Designing an antibody Fv against an Actinomycetota protein phosphatase

A site that mixes charged and hydrophobic side chains across strands and loops poses a chemical problem: a binder must cover the oily patches without burying charges that have no partner. The target here is such a site on a serine/threonine protein phosphatase from Actinomycetota, possibly a single domain of it. All structures and binding effects are computed, not measured.

Target sequence: MNPDWTPHRRDDGELLGWIRPEGSGWVAVDLLGHDMTEPVEWLDAEEALEARGLGWLAEKWMLEREGAAPLAVRLVEVTPERIVVKSEDFGAIDAPLRTYELGWPAPAALRLRAPEDTPLTF

Starting Fv: VH: EVQLVQSGAEVKKPGASVKVSCKASGYTFTDYLMHWVRQAPGQGLEWIGYIYPYNGDTTYRRKFQGRVTMTADTSTSTVYMELSSLRSEDTAVYYCARELDSSFALDYWGQGTLVTVSS VL: DVQVTQSPSSLSASVGDRVTITCRSSQSEQIKPDPKGISWYLHKPGKAPQLLIYEASKRASGVPDRFSGSGSGTDFTLTISSLQPEDFATYYCQQEYLGVFTFGQGTKVEIK

Computed backbone of the complex, before any changes:
Amino acid sequence: MNPDWTPHRRDDGELLGWIRPEGSGWVAVDLLGHDMTEPVEWLDAEEALEARGLGWLAEKWMLEREGAAPLAVRLVEVTPERIVVKSEDFGAIDAPLRTYELGWPAPAALRLRAPEDTPLTF
Amino acid sequence: EVQLVQSGAEVKKPGASVKVSCKASGYTFTDYLMHWVRQAPGQGLEWIGYIYPYNGDTTYRRKFQGRVTMTADTSTSTVYMELSSLRSEDTAVYYCARELDSSFALDYWGQGTLVTVSS
Amino acid sequence: DVQVTQSPSSLSASVGDRVTITCRSSQSEQIKPDPKGISWYLHKPGKAPQLLIYEASKRASGVPDRFSGSGSGTDFTLTISSLQPEDFATYYCQQEYLGVFTFGQGTKVEIK
């Protein structure tokens, strides 16, 4: 973690992300390590993190991959050391072989599920 | 004993479709992924995709996306692979294979089905 | 695309020889490799492939002790400690990566 980044926590102590300097302004950085804002004033960066909260991490995600259609995943662990996802293609067996460790920041291949990702035919 | 028994050889013309069956026995059909793998003459093994019979979820290799459809019939413990818009390059032996308990390894294989595509 | 490259493509050997086949897998620098996705198969013409090794180093049921697997990162090996007449075949490594399965191009082991 870059020491210039300031962690920002909600009143209940939960980490929402970081605020980093850039030029004369501040950039809000989400828990996946991605910039949420252009350089803005400090309070605006805080408000961006507060407004987003944590619920978005529990959404359905897709992982783009080479050689096949995107993989449906959920986030299991999100830290600056690693991001761990679990495939939703498999309803069985506990084995860690169905979880995947991604780097931090999250790769561009990890994206929110969009309407076109849902099968429309029967 | 685990067995995967495939349907017989097929001869098809370019542009047609083929549907190969794979009947499983000796294990709980819905607990294991079923893969399809082919080998064209003089070539190596090529993975096509898999189906999870429990819920019908599939993953296909991108080159087959749009041409392959895998289905499972739990009442007969049978998986089907249909390949459409056949070309001569699709001439191959097609295998079904069971994935060992989420180990990413294919432990039991069907006997293979030769599909010949010729004009 | 994920690539799986075997070396050598073919080799000639005598009964009793030690044979080593290598498998190199590619991966995204942002996604860590998992050796549990590496398997090895034996394939003879007219027969179905046979699983030899899974999770990089675990011997499948009924596979003789002369077969062993090792490796880490992107480099994996299959070793046959003392080649037997029934071992002349084509060998394939296979990698799983994000639910996509890729076979190497194969290594043909021929009698010398």
């Amino acid at each position: 973690m870059n020491p210039d980044w300031t962690p920002h926590r909600r009143d209940d102590g939960e980490l929402l992300g970081w605020i980093r300097p850039e030029g004369s302004g501040w950039v809000a950085v989400d828990l996946l390590g991605h910039d949420m804002t252009e350089p803005v004033e400090w309070l605006d960066a805080e408000e961006a993190l507060e407004a987003r909260g944590l619920g978005w991490l529990a959404e359905k995600w897709m992982l783009e991959r080479e050689g096949a259609a995107p993989l449906a995943v959920r986030l299991v662990e999100v830290t600056p050391e690693r991001i761990v996802v679990k495939s939703e293609d498999f309803g069985a067996i506990d084995a860690p072989l169905r979880t995947y460790e991604l780097g931090w920041p999250a790769p561009a291949a990890l994206r929110l599920r969009a309407p076109e990702d849902t099968p429309l035919t029967f | 004993e685990v067995q995967l028994v495939q349907s017989g050889a097929e001869v098809k013309k370019p542009g047609a479709s083929v549907k190969v069956s794979c009947k499983a026995s000796g294990y709980t059909f819905t607990d294991y992924l079923m893969h399809w793998v082919r080998q064209a003459p003089g070539q190596g093994l090529e993975w096509i995709g898999y189906i999870y019979p429990y819920n019908g979820d599939t993953t296909y290799r991108r080159k087959f996306q749009g041409r392959v459809t895998m289905t499972a019939d739990t009442s007969t413990s049978t998986v089907y692979m249909e390949l459409s818009s056949l070309r001569s390059e699709d001439t191959a032996v097609y295998y079904c294979a069971r994935e060992l308990d989420s180990s990413f390894a294919l432990d039991y294989w069907g006997q293979g089905t030769l599909v010949t595509v010729s004009s | 695309d994920v690539q799986v490259t075997q070396s050598p493509s073919s080799l000639s050997a005598s009964v009793g020889d030690r044979v080593t086949i290598t498998c190199r897998s590619s991966q995204s620098e942002q996604i860590k490799p998992d050796p549990k996705g590496i398997s090895w198969y034996l394939h003879k013409p007219g027969k179905a492939p046979q699983l030899l090794i899974y999770e990089a180093s675990k011997r499948a049921s009924g596979v003789p002790d002369r077969f062993s697997g090792s490796g880490s990162g992107t480099d994996f090996t299959l070793t046959i400690s003392s080649l037997q007449p029934e071992d002349f075949a084509t060998y394939y490594c296979q990698q799983e990566y994000l639910g996509v399965f890729t076979f190497g191009q194969g290594t043909k082991v021929e009698i010398k």

Numbering is sequential along each chain and follows no antibody scheme. Binder residues are marked heavy or light, and unmarked residues belong to the target. Each trial is compared with the parent sequence, the best design up to that point.

Trial 1 makes heavy S102A + light E96F + light G99W in CDR-H3 and CDR-L3. The starting Fv has no reliable placement on the target, so the old residues have no assignable contacts. The variant ranks lower. It also lacks a dependable pose, leaving no structural explanation.

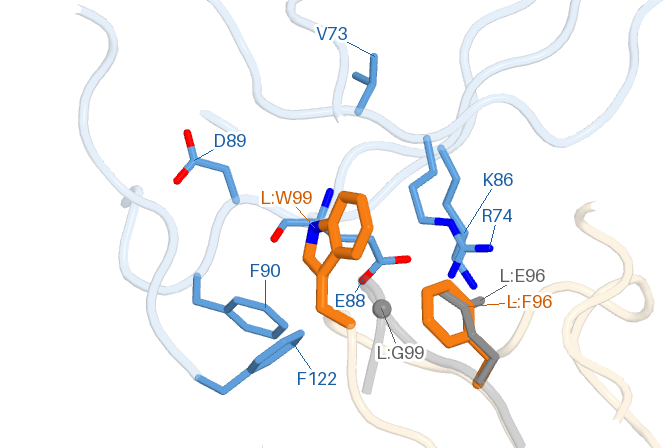
Light G99W + light E96F near target K86, E88, D89 and F90, with the old binder laid onto the new pose, old side chains gray, new ones orange and target residues blue. Dashes in these pictures mark polar contacts in a single prediction; the text goes by what most predictions agree on, which may be fewer bonds.

Trial 2 makes light Q30Y + light L98I, again at positions with no known partners. The calculation favors the pair, which enters the parent sequence. A defined pose now appears. Light Y30 in CDR-L1 rests against P107 and A109 and hydrogen bonds to the backbones of E64 and G103. Light I98 in CDR-L3 sits against L63, R65 and L71, with a hydrogen bond from its backbone to R65. A ring against proline and a branched aliphatic group among leucines are both plausible anchors, though their contributions cannot be separated.

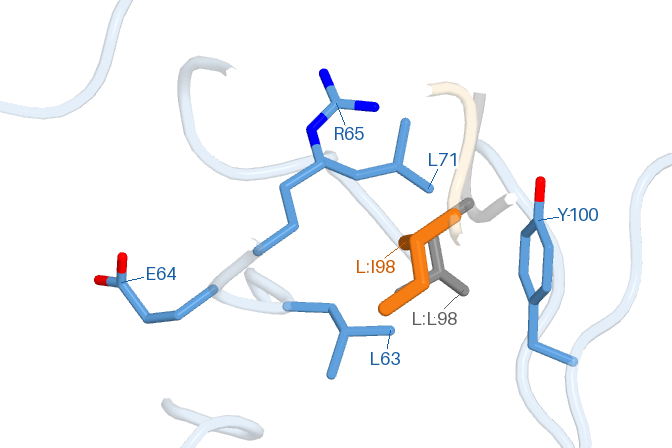
Light L98I with target L63, R65, L71 and Y100.

Trial 3 makes light Y30K + light I98L + light F101L, replacing the ring on P107 and A109, the isoleucine on L63, R65 and L71, and a phenylalanine that grazes R98. This combination ranks lower, and its placement becomes uncertain. Lysine probably substitutes poorly for a ring on a nonpolar patch, but any of the three mutations could contribute.

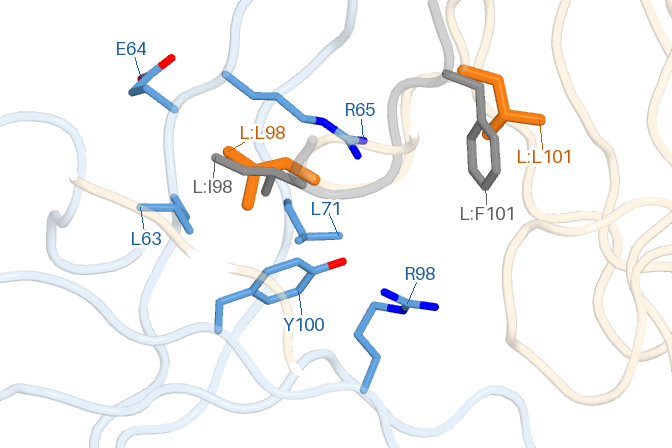
Light I98L + light F101L with target L63, R65, L71 and R98.

Trial 4 makes heavy G56L + light I98Q. The glycine has no lasting contact, while the isoleucine lies on L63, R65 and L71. The calculation strongly disfavors the variant. No trustworthy pose remains, perhaps because a polar amide suits the leucines badly, or because CDR-H2 needs the flexibility of glycine.

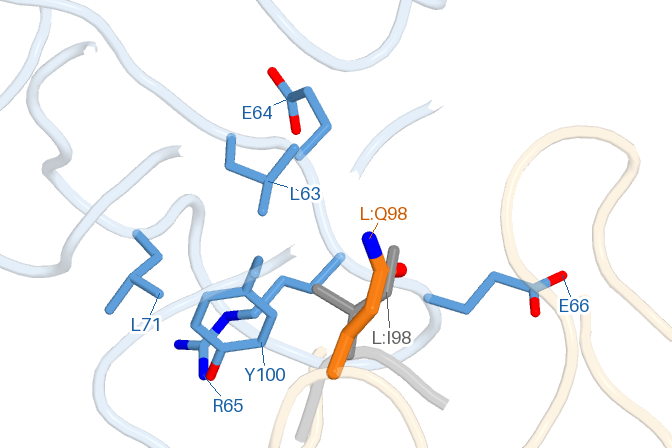
Light I98Q with target L63, R65, L71 and Y100.

Trial 5 makes heavy D57A + light I31N. The aspartate has no regular partner, and the isoleucine leans on L102. The result ranks higher and becomes the parent sequence. Heavy A57 now meets D89, while light N31 only brushes E66. Heavy L33 gains F90, heavy N55 hydrogen bonds to the D89 backbone, and light S28 bonds to E66. In exchange, light Y30 loses G103 and P107, and heavy R62 loses its bond to the R65 backbone. Removing a negative charge near D89 may be what pays for these losses.

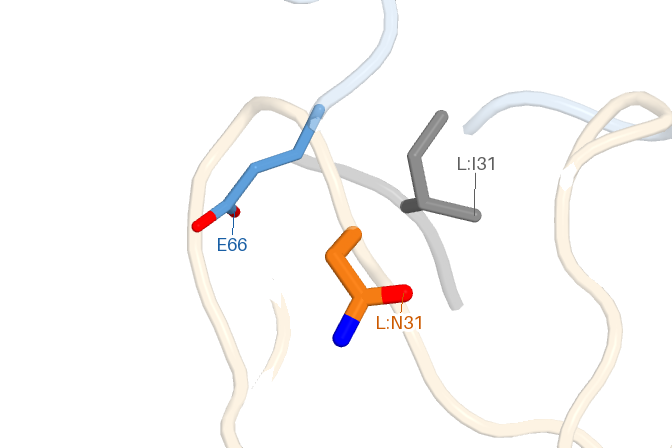
Light I31N beside target E66, with the old binder laid onto the new pose.

Trial 6 makes light E96I + light G99Y. Both old residues lightly touch Y100, and the glycine also skims R65. The design ranks far lower and cannot be placed reliably. Tyrosine may crowd or reshape CDR-L3, or the glutamate may matter more than its faint contact suggests.

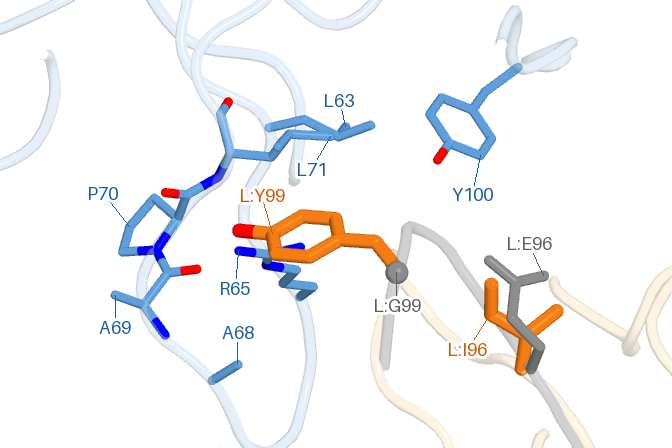
Light G99Y + light E96I near target L63, R65, L71 and Y100, with the variant laid onto the earlier design's pose.

Trial 7 makes heavy Y50F + heavy E99D, where the tyrosine grazes F90 and the glutamate forms a salt bridge with R98. The ranking is essentially unchanged, so the parent sequence stays. The shorter heavy D99 loses the bridge, and heavy F50 lies against F122. Heavy L33 moves from F90 to P96 and F122, while heavy D31 comes near the like-charged D94. Either the bridge is dispensable or the new packing offsets its loss.

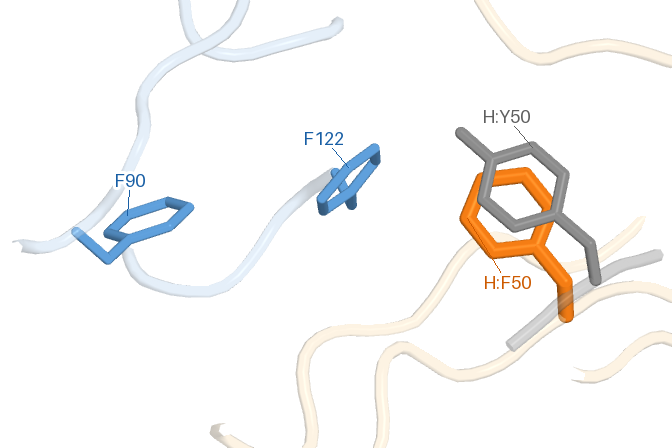
Heavy Y50F with target F90 and F122.

Trial 8 makes heavy Y54L + light G99R. The tyrosine has no stable contact, and the glycine just reaches R65 and Y100. The calculation shows no real preference, and neither mutation is kept. Heavy L54 brushes A92, and nearby heavy residues trade F90 for F122. Light R99 lies along R98 and Y100, its backbone bonding to the latter. A large side chain can therefore fit here, although repulsion from R98 may cancel the added packing.

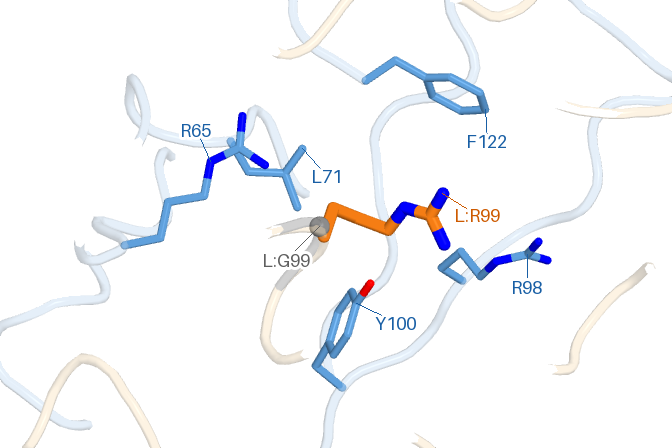
Light G99R with target R65, R98 and Y100.

Trial 9 makes heavy T58V + heavy S102T. The threonine has marginal contact with D89, as does the serine with P96 and L97. The variant ranks about level with the parent sequence and is set aside. Neither new residue holds a contact, which suggests that those slight touches contribute little.

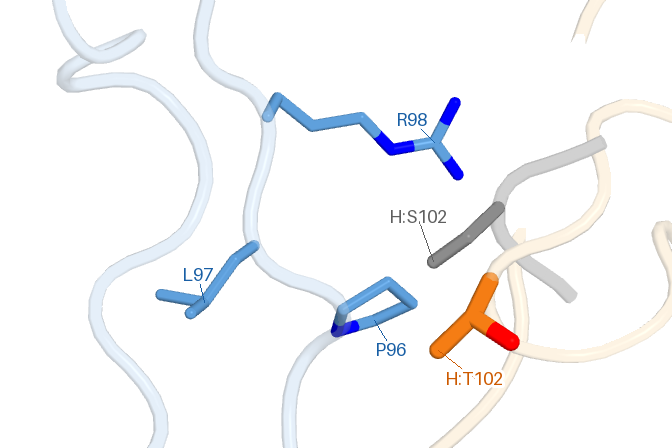
Heavy S102T with target P96, L97 and R98.

Trial 10 makes heavy D101Y + heavy S102N in CDR-H3, where both old residues skim P96 and the serine also skims L97. This pair is disfavored by the calculation. Heavy Y101 settles onto P96 and heavy N102 still brushes L97, so the contacts do not explain the drop.

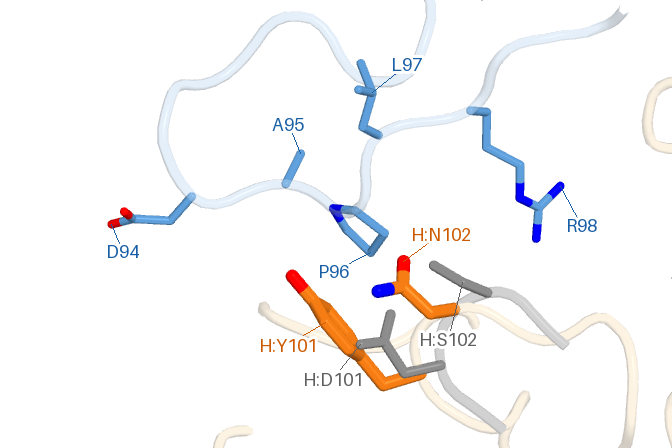
Heavy D101Y + heavy S102N with target D94, P96, L97 and R98.

Trial 11 makes heavy A57R + heavy F104L, whose old side chains rest on D89 and R98, respectively. The ranking hardly moves, and the parent sequence is retained. Heavy R57 reaches F90 and F122, and heavy T59 gains R65. However, heavy L104 leaves R98, and heavy L33 and heavy Y52 leave F90. These gains and losses appear to balance.

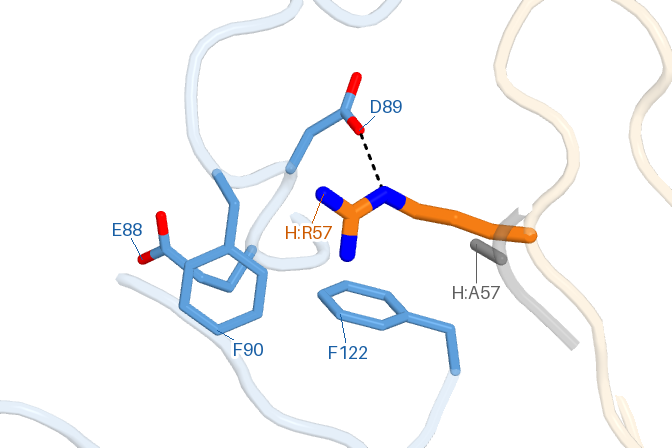
Heavy A57R with target D89, F90 and F122.

Trial 12 makes heavy D31S + heavy A57G + light N31I. The aspartate has no persistent contact, the alanine sits on D89, and the asparagine grazes E66. The calculation favors this design, which becomes the parent sequence. Heavy S31 lightly touches D94 and P96, heavy G57 skims L120, T121 and F122, and the restored light I31 regains L102. The heavy chain gives up contacts with D89 and F90 as heavy L33 and heavy Y50 close on F122, the tyrosine also bonding to its backbone. A similar shift brings no gain in trial 8, so it is probably not the whole reason. Less negative charge near D94, room made by glycine and renewed cover for L102 may each help.

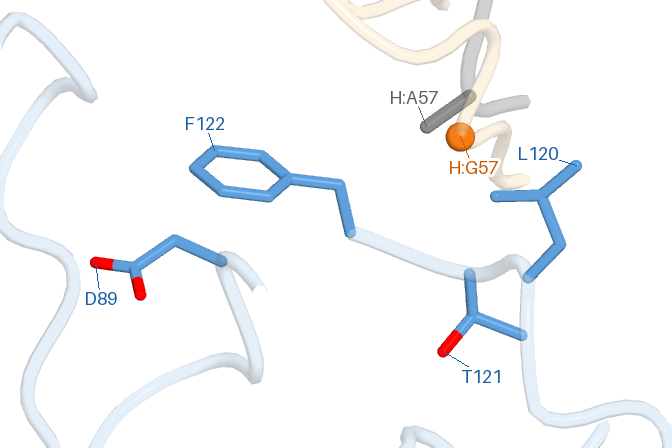
Heavy A57G with target D89, L120, T121 and F122.

Trial 13 makes heavy L33V + heavy Y52F + light I98L. Heavy L33 rests on F122, while heavy Y52 covers A92, A95, P96 and F122 and bonds to the A95 backbone. Light I98 contacts L63, R65 and Y100. The variant ranks lower. Both new heavy residues exchange F122 for F90, and heavy F52 also loses A92 and, lacking a hydroxyl, the hydrogen bond. Light L98 keeps the isoleucine's contacts, making the heavy mutations the likelier cause.

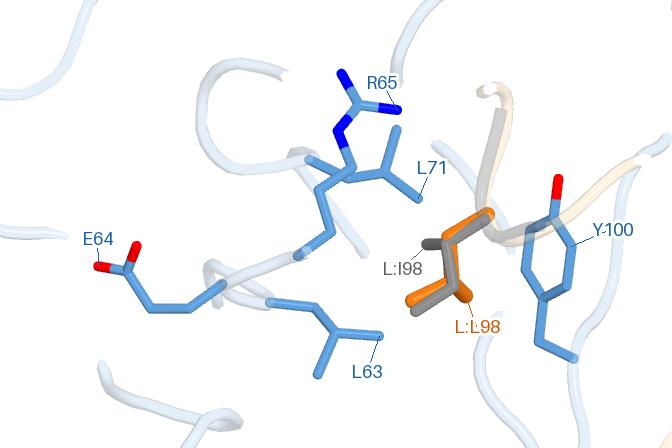
Light I98L with target L63, R65, L71 and Y100.

Trial 14 makes heavy Y52D + heavy E99G + light I98L. These replace the tyrosine on A92, A95, P96 and F122, the glutamate paired with R98, and the isoleucine on L63, R65 and Y100. The design is strongly disfavored, and no dependable pose survives. A carboxylate facing a nonpolar patch is a likely cost, and glycine both removes the salt bridge and may loosen CDR-H3.

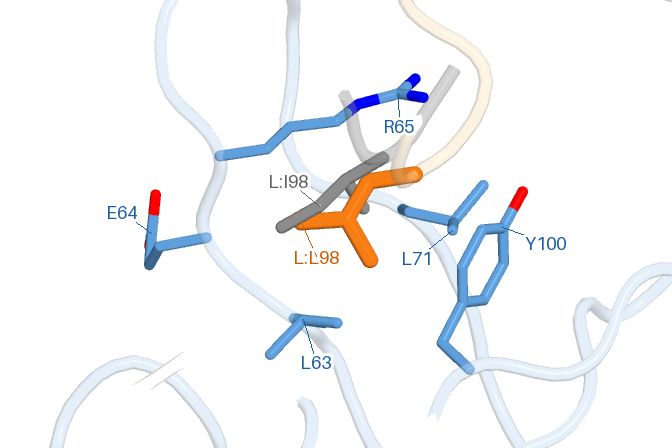
Light I98L with target L63, E64, R65 and Y100.

Trial 15 makes heavy S31H + heavy G56D + heavy S102I. All three old residues make only glancing contacts: the first with D94 and P96, the second with L120 and the third with L97. The combination ranks lower. Heavy H31 presses against D94, but the other two hold no contact. Heavy Y52 loses A92, and heavy T58 loses its backbone bond with F122, suggesting that replacing the glycine disturbs CDR-H2.

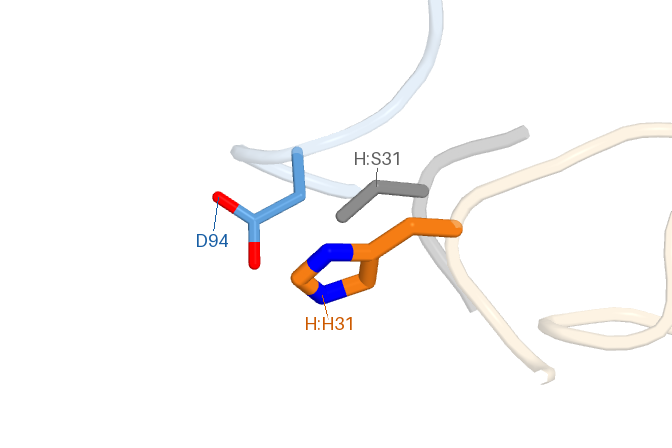
Heavy S31H beside target D94.

The best design overall comes from trial 12 and carries heavy D31S + heavy D57G + light Q30Y + light L98I. It ranks far higher than the starting Fv, and its interface is predicted with moderate confidence.

Final Fv: VH: EVQLVQSGAEVKKPGASVKVSCKASGYTFTSYLMHWVRQAPGQGLEWIGYIYPYNGGTTYRRKFQGRVTMTADTSTSTVYMELSSLRSEDTAVYYCARELDSSFALDYWGQGTLVTVSS VL: DVQVTQSPSSLSASVGDRVTITCRSSQSEYIKPDPKGISWYLHKPGKAPQLLIYEASKRASGVPDRFSGSGSGTDFTLTISSLQPEDFATYYCQQEYIGVFTFGQGTKVEIK

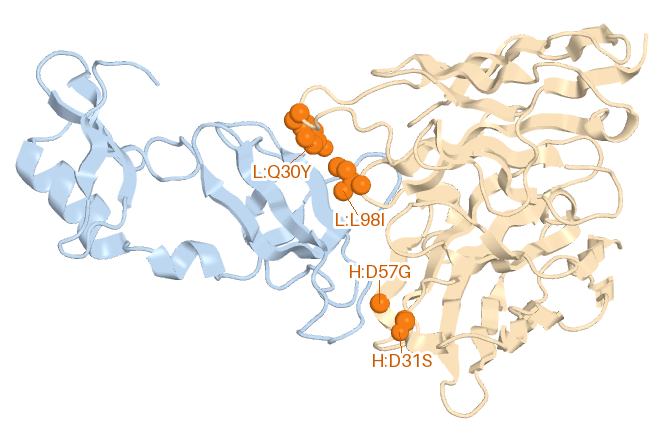
The whole final complex, with the target pale blue, the binder pale orange and side chains that differ from the start as orange spheres.

The predictions favor hydrophobic contacts supported by backbone hydrogen bonds. On the light chain, that means isoleucine at 98 against L63, R65 and Y100, tyrosine at 30 against P107 and A109, and isoleucine at 31 against L102. On the heavy chain, leucine at 33 and tyrosines at 50 and 52 gather around F122, with the tyrosines also bonding to the target backbone. Small, uncharged residues are favored at heavy 31 and heavy 57, though arginine appears tolerated at the latter. Charged partners complete the modelled interface: light K32 pairs with E101, and heavy E99 with R98, a bridge that can be lost without an evident penalty.

The calculation disfavors designs with a polar residue at light 98, a charge at light 30 or heavy 52, a replacement for heavy G56, or bulky hydrophobic residues at light 96 and light 99 together. Because every trial combines mutations, each preference at a single position remains an inference.